The target is a BspA family leucine-rich repeat surface protein from Spiroplasma.

Target sequence: MPKTIKEVPDKLPSEITSLNFMFLGASQFNQDLSTWDVSRVEDMVGTFANTLAFNQDISKWDSSKVVDMGYMFYKASLFNKDLSKWNVNEVLWHGWFAKNSEFENDPNKWPKFKN

Starting minibinder sequence: QKSPEEYFALFKKLAQILDANIEKMSDKQFKKVGKMRRKLLKKFKKKKVSIEELVAEFEQFVEEELAKQ

In silico complex, binder last:
Amino acid sequence: MPKTIKEVPDKLPSEITSLNFMFLGASQFNQDLSTWDVSRVEDMVGTFANTLAFNQDISKWDSSKVVDMGYMFYKASLFNKDLSKWNVNEVLWHGWFAKNSEFENDPNKWPKFKN
Amino acid sequence: QKSPEEYFALFKKLAQILDANIEKMSDKQFKKVGKMRRKLLKKFKKKKVSIEELVAEFEQFVEEELAKQ
């Protein structure tokens, strides 16, 4: 995604099973994504890595099929919403989930990873 | 067919390579390398290929990508 992305559709197409690097480096993006149906998504790798403005509440996302959350908030500057209720039972990898980010400072808000 | 333990082992080895090089990568390079990692994880799921072969393939891809700087 280009660094200048500001807006996306209010619906995630039902065929999408990966949010792999979707908003990597997005400097201005801060749109409400709560209406996205992510119940078919299996991969959230780097989704908000290097974002500068994103801080929308995605706590209601259905993460139950996600197997990989590596780098999801790596270097994310502002994001700090409570994701502790996310279902992460299928997650096999979350390395550097919030490394070098504001979210790194609030692990009680992280999904409750099993490993 | 592949166990969670086998996936975890592959995830860990690929992460060691990526993490060691990530600060040298532009965002564009990070995205390309991350998408290759995803491709190799899918290959592991679908085909009879060793972790060693996938790790070697990933090492070479990262090396070649960084050489473009």
């Amino acid at each position: 995604m280009p660094k200048t992305i500001k807006e996306v559709p209010d619906k995630l197409p039902s065929e999408i099973t990966s949010l792999n690097f979707m908003f990597l480096g997005a400097s201005q993006f801060n749109q409400d994504l709560s209406t996205w149906d992510v119940s078919r998504v299996e991969d959230m790798v780097g989704t908000f890595a290097n974002t500068l403005a994103f801080n929308q509440d995605i706590s209601k996302w259905d993460s139950s099929k996600v197997v990989d959350m590596g780098y999801m908030f790596y270097k994310a500057s502002l994001f700090n919403k409570d994701l502790s209720k996310w279902n992460v039972n299928e997650v096999l990898w979350h390395g550097w989930f919030a490394k070098n980010s504001e979210f790194e400072n609030d692990p009680n808000k992280w999904p409750k990873f099993k490993n | 067919q592949k166990s969670p333990e086998e996936y975890f082992a592959l995830f860990k080895k690929l992460a060691q390579i990526l993490d060691a090089n990530i600060e040298k990568m532009s965002d564009k390079q990070f995205k390309k390398v991350g998408k290759m990692r995803r491709k190799l994880l899918k290959k592991f799921k679908k085909k009879k290929v060793s972790i060693e072969e996938l790790v070697a393939e990933f090492e070479q891809f990262v090396e070649e990508e960084l050489a473009k700087q």

All structures and binding effects here are computed estimates that only experiments could confirm.

## Trial 1: positions 31 and 34

What is the expected affinity change when the binder's Lys31 goes to Tyr and Gly34 to Glu?

Result: A large decrease. In the starting design, the first baseline, Lys31 rests against target Phe21 and Gly34 grazes it. The variant cannot be placed reliably on the target. Added bulk or charge may crowd that ring, but either mutation could be responsible.

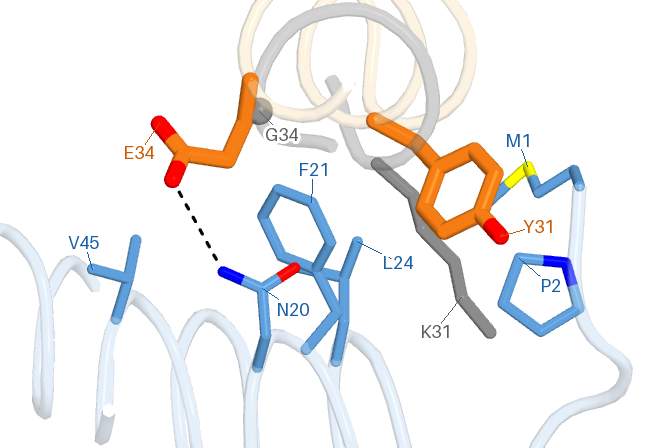
Lys31 to Tyr and Gly34 to Glu near target Phe21 and Leu24, with old side chains gray, new ones orange and target residues blue. The close-ups each come from a single predicted structure, whose polar contacts are dashed; some don't hold up in repeat predictions, and the text doesn't count them.

## Trial 2: positions 11 and 27

Would a binder with Phe11 to Met and Asp27 to Asn outcompete the baseline?

Result: Plausibly not; their predictions look evenly matched. Met11 keeps the ring's contacts with target Asp68, Leu92 and Trp93. Asn27, like Asp, touches target Leu24 and hydrogen-bonds to Asn50. New contacts elsewhere, including a backbone hydrogen bond from binder Ala15 to target Tyr71, bring no net gain. The baseline stays.

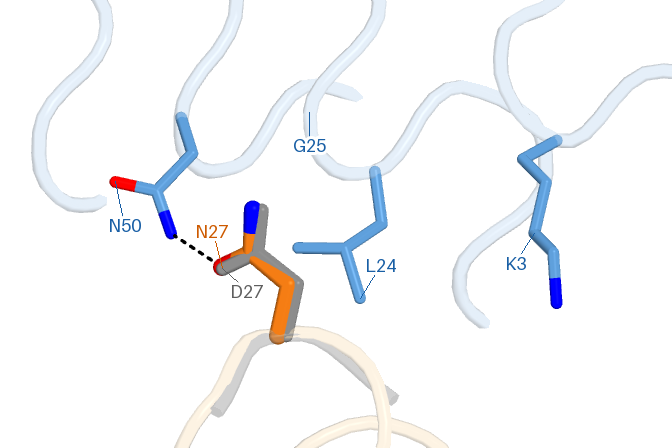
Asp27 to Asn beside target Leu24 and Asn50.

## Trial 3: positions 8 and 19

Does changing the binder's Phe8 to Tyr and Asp19 to Asn raise predicted binding?

Result: It does. Tyr8 lies against target Trp93 as Phe did. Asn19 keeps the hydrogen bond to target Tyr71 and the contact with Trp96, and now also packs against Tyr71. A neutral amide may suit these aromatic neighbors better than a charge, though neither mutation is tested alone. Both enter the baseline.

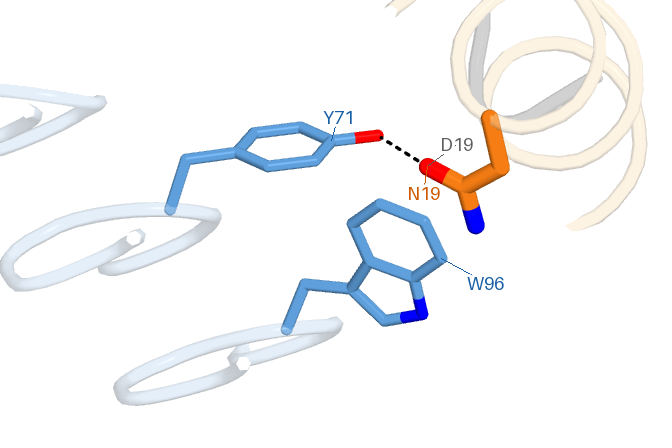
Asp19 to Asn beside target Tyr71 and Trp96.

## Trial 4: positions 4 and 15

Would Pro4 to Asp with Ala15 to Met tighten or loosen the binder's modelled grip?

Result: Loosen it greatly. In the baseline, Pro4 only brushes target Leu92, while Ala15 sits against Trp93. No dependable binding arrangement emerges for the variant. Methionine may be too long for the space alanine fills, although the new charge at position 4 could also matter.

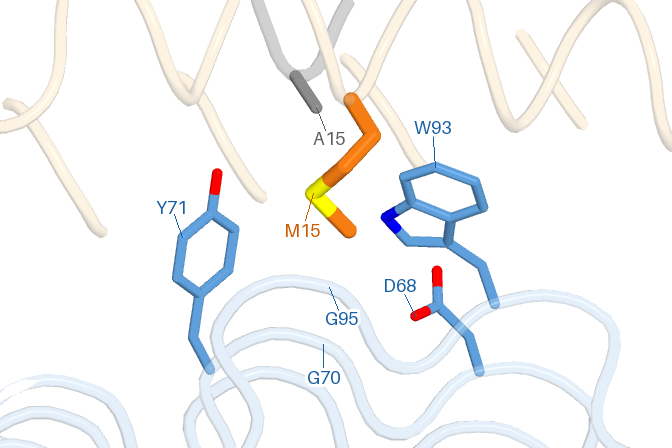
Ala15 to Met near target Tyr71 and Trp93.

## Trial 5: positions 11 and 30

Is a binder with Phe11 to His and Phe30 to Met expected to be at least as good as the baseline?

Result: No, it falls short. His11 retains target Trp93 but loses Asp68 and Leu92. Met30 still reaches target Phe21, Leu24 and Tyr74 but loses Tyr71, and binder Lys31 slips off Phe21. Replacing large hydrophobic rings with smaller or more polar groups probably leaves both patches less well covered.

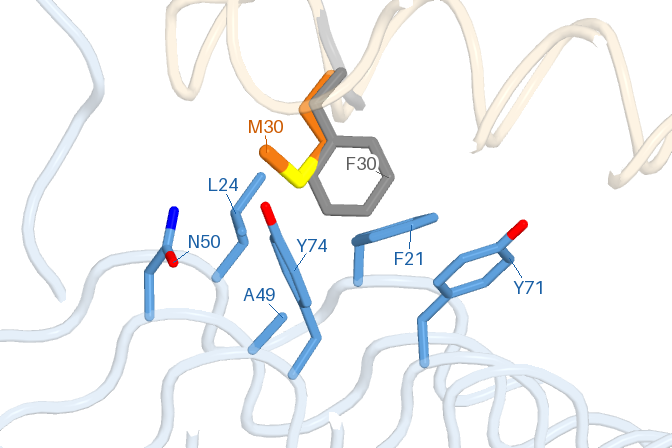
Phe30 to Met among target Phe21, Leu24, Tyr71 and Tyr74.

## Trial 6: positions 8 and 38

After Tyr8 to Phe and Arg38 to Lys, how well is the binder predicted to bind?

Result: Probably far less well than before. Baseline Tyr8 contacts target Trp93, while Arg38 hydrogen-bonds to Ser18, lies against Asn20 and forms a salt bridge with Asp43. The variant's position on the target is uncertain. Since the starting design accommodates Phe8, suspicion falls on Lys38, which keeps the charge but lacks arginine's broad hydrogen-bonding tip.

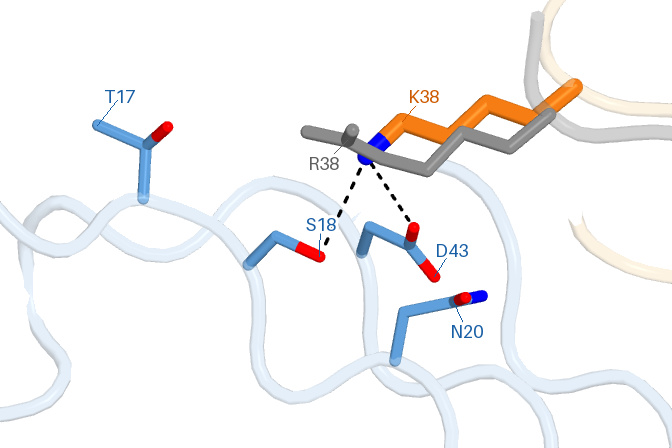
Arg38 to Lys near target Ser18, Asn20 and Asp43.

## Trial 7: positions 18 and 27

What affinity change is expected from the binder mutations Leu18 to Asp and Asp27 to Trp?

Result: A steep decrease, with no trustworthy model of the complex. Baseline Leu18 packs against target Tyr71, and Asp27 touches Leu24 and hydrogen-bonds to Asn50. The mutations put a charge at a hydrophobic contact and a bulky ring at a small polar one, and either could be costly.

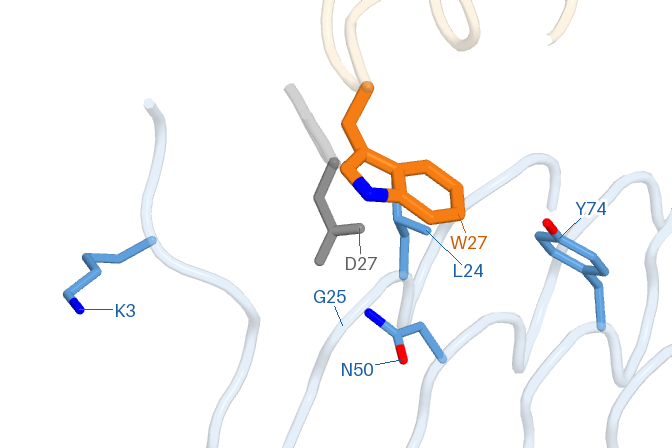
Asp27 to Trp near target Leu24 and Asn50.

## Trial 8: positions 18 and 27 again

Would a binder with Leu18 to Asn and Asp27 to Leu outcompete the baseline?

Result: No, it is predicted to lose badly, and it finds no convincing placement. Asn18, though uncharged, offers target Tyr71 less hydrophobic surface than leucine. Leu27 cannot make a side-chain hydrogen bond to target Asn50. Their separate effects remain unknown.

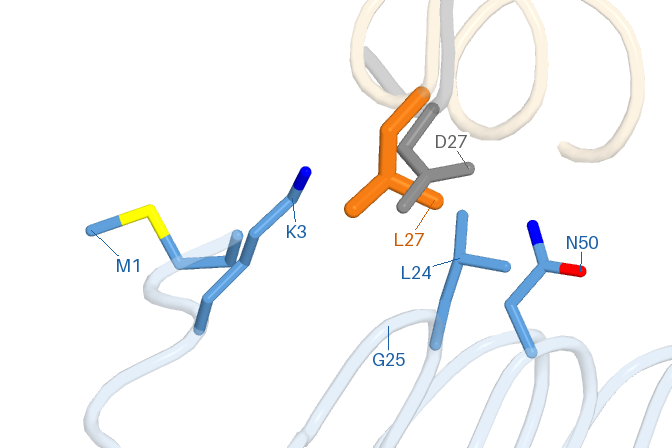
Asp27 to Leu, laid onto the earlier design's pose, near target Leu24 and Asn50.

## Trial 9: positions 27 and 37

Do Asp27 to Tyr and Arg37 to Asn in the binder raise predicted binding?

Result: They don't; they lower it sharply, and the complex cannot be modelled with confidence. Short, neutral Asn37 cannot reproduce arginine's salt bridge to target Asp68. Tyr27 may be too large for aspartate's place by target Leu24 and Asn50. Bulky or hydrophobic residues at 27 keep accompanying losses, but always alongside another mutation.

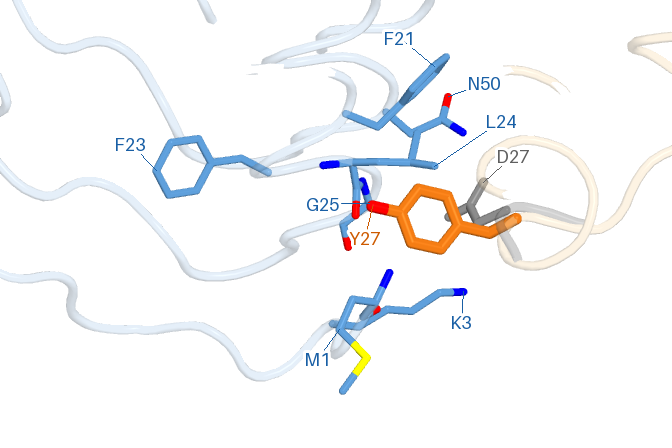
Asp27 to Tyr, laid onto the earlier design's pose, near target Leu24 and Asn50.

## Trial 10: positions 15 and 41

Would Ala15 to Lys with Leu41 to Ile tighten or loosen the binder's predicted hold?

Result: Loosen it considerably. Lys15 still touches target Trp93, and Ile41 skims Asp68 as leucine did. However, binder Phe11 loses target Asp68, and binder Lys12 loses Trp93. The long side chain at 15 may prop the first helix away from the target.

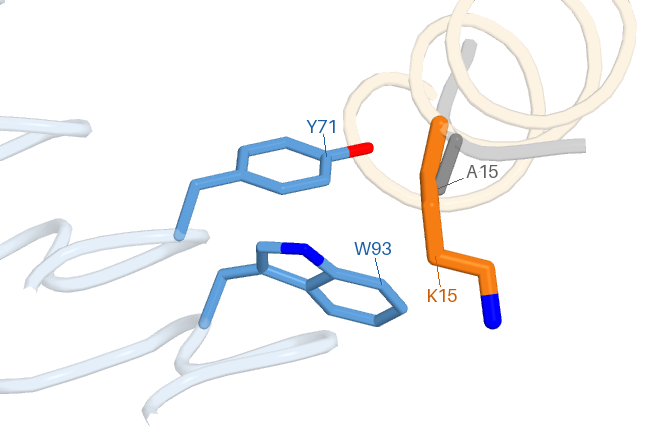
Ala15 to Lys beside target Tyr71 and Trp93.

## Trial 11: positions 8 and 11

Does a binder with Tyr8 to Ile and Phe11 to Trp at least match the baseline's computed affinity?

Result: No, it falls far short. Trp11 keeps the contacts with target Asp68, Leu92 and Trp93 and adds a hydrogen bond to Asp68. But Ile8 hardly reaches Trp93, where tyrosine packed, and binder Tyr7 and Arg38 lose target Leu92 and Asn20, respectively. The missing ring at 8 or the larger one at 11 may outweigh the added bond.

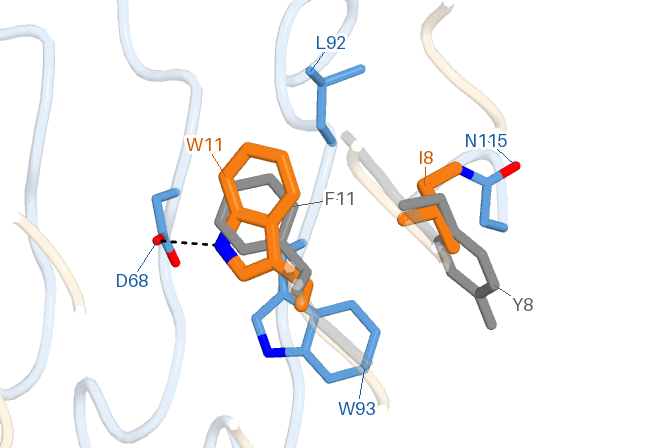
Phe11 to Trp and Tyr8 to Ile near target Asp68, Leu92 and Trp93.

## Trial 12: positions 27 and 47

After Asp27 to Asn and Lys47 to Glu, how well does the modelled binder bind?

Result: Probably about as well as before. Asn27 again preserves the contact with target Leu24 and the hydrogen bond to Asn50, suggesting that the negative charge is dispensable. Position 47 sits in a binder loop, where neither residue steadily touches the target. Neither mutation is kept.

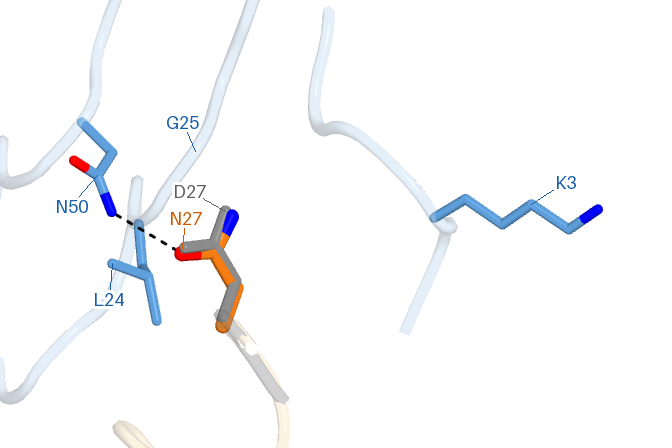
Asp27 to Asn with target Leu24, Gly25 and Asn50.

## Trial 13: positions 30 and 31

What is the expected affinity change for a binder with Phe30 to Val and Lys31 to Gln?

Result: None to speak of. Val30 keeps target Phe21 and Leu24 but loses Tyr71 and Tyr74. Binder Ile22 also loses Tyr71, and Asp27 its hydrogen bond to Asn50. Gln31 trades lysine's packing against target Phe21 for a hydrogen bond to its backbone and contact with Leu24, while binder Arg38 gains packing against Ser18. Gains may offset losses, and the baseline stays.

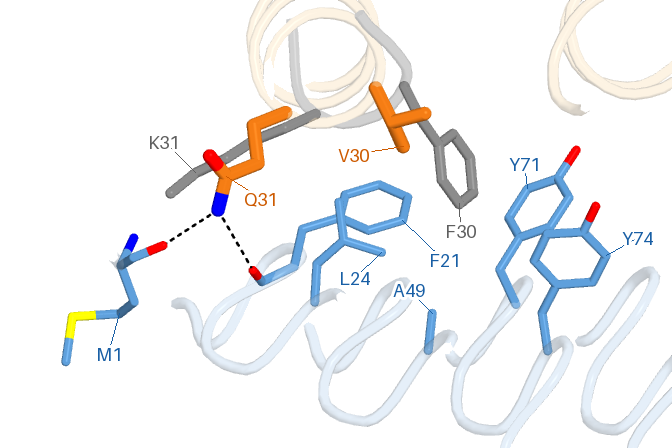
Phe30 to Val and Lys31 to Gln near target Phe21, Leu24, Tyr71 and Tyr74.

## Trial 14: positions 4 and 15

Would a binder with Pro4 to Leu and Ala15 to Val outcompete the baseline?

Result: No, it is expected to lose by a wide margin. Leu4 packs against target Leu92, which proline only brushed, and Val15 still meets Trp93. Yet binder Phe11 loses target Asp68, as it did with Lys15. Even valine may be too bulky here, though Leu4 could contribute.

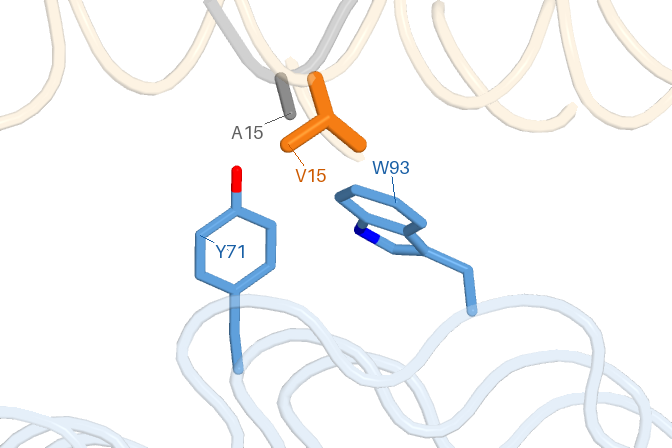
Ala15 to Val beside target Tyr71 and Trp93.

## Trial 15: positions 27 and 31

Does changing the binder's Asp27 to Asn and Lys31 to Phe raise computed binding?

Result: It does. Asn27 keeps aspartate's contacts with target Leu24 and Asn50. Where Lys31 met only target Phe21, Phe31 covers a hydrophobic patch of Pro2, Phe21 and Leu24. Earlier Asn27 variants were level with the baseline, so the ring is the likelier source of the gain. This suggests that trial 1 suffered from Glu34 or tyrosine's hydroxyl. Asn27 and Phe31 both join the baseline.

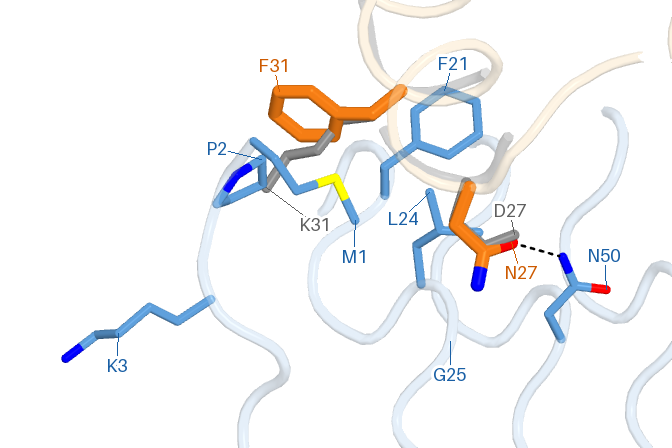
Asp27 to Asn and Lys31 to Phe near target Pro2, Phe21, Leu24 and Asn50.

## Trial 16: positions 11 and 15

Would Phe11 to Met with Ala15 to Gly tighten or loosen the binder's modelled grip?

Result: Loosen it. Met11 retains target Asp68, Leu92 and Trp93. Gly15 makes a backbone hydrogen bond to target Tyr71 but gives up alanine's contact with Trp93. Binder Glu23 loses its hydrogen bond to target Tyr74 and its salt bridge with Lys75. Since Met11 was tolerated in trial 2, glycine is the likelier cause, removing a methyl group and perhaps destabilizing the helix.

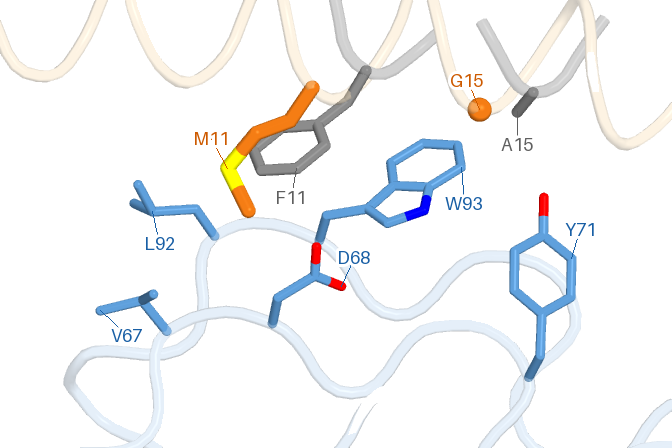
Phe11 to Met and Ala15 to Gly near target Asp68, Tyr71, Leu92 and Trp93.

## Trial 17: positions 41 and 47

Is a binder with Leu41 to Ile and Lys47 to Glu predicted to be at least as good as the baseline?

Result: Yes, it roughly matches it, and the baseline stays. Ile41, like leucine, only grazes target Asp68, and position 47 still makes no lasting contact. This tolerance points to Lys15 as the likely problem in trial 10.

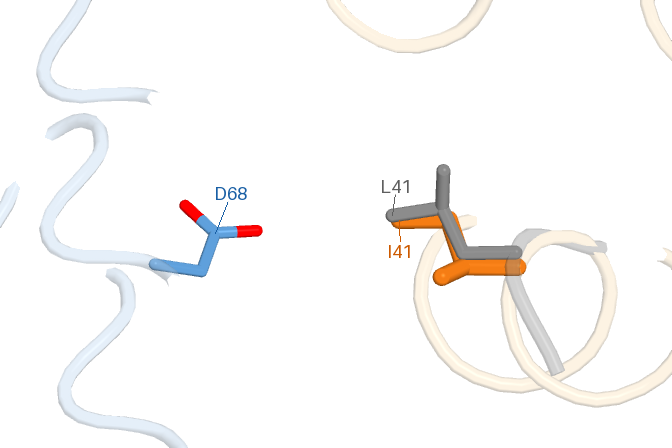
Leu41 to Ile beside target Asp68.

## What the predictions favor

The best design comes from trial 15 and carries Phe8 to Tyr, Asp19 to Asn, Asp27 to Asn and Lys31 to Phe. It has a confidently modelled interface and is predicted to bind far better than the start.

Final sequence: QKSPEEYYALFKKLAQILNANIEKMSNKQFFKVGKMRRKLLKKFKKKKVSIEELVAEFEQFVEEELAKQ

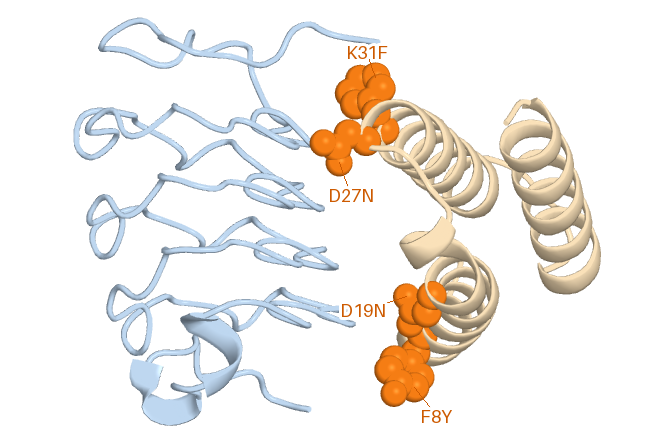
The final complex, with the target pale blue, the binder pale orange and side chains that differ from the start as orange spheres.

On the binder's first helix, the predictions favor an aromatic residue at 8, Phe or Met at 11 and Ala at 15, all around target Trp93. Hydrophobic Leu18 and Ile22, with neutral Asn19, cover target Tyr71, while Glu23 pairs with Lys75.

On the second helix, they favor Asn or Asp at 27 for target Asn50, and Phe at 30 and 31 over target Phe21 and Leu24, although Val30 with Gln31 is tolerated. Arg37 and Arg38 supply salt bridges to target Asp68 and Asp43. Binder positions 41 and 47 appear more forgiving.

Because mutations came in pairs, each caution is an inference. The predictions argue against enlarging or removing the side chain of Ala15, polar residues at 18, bulky or hydrophobic ones at 27, and replacing either arginine.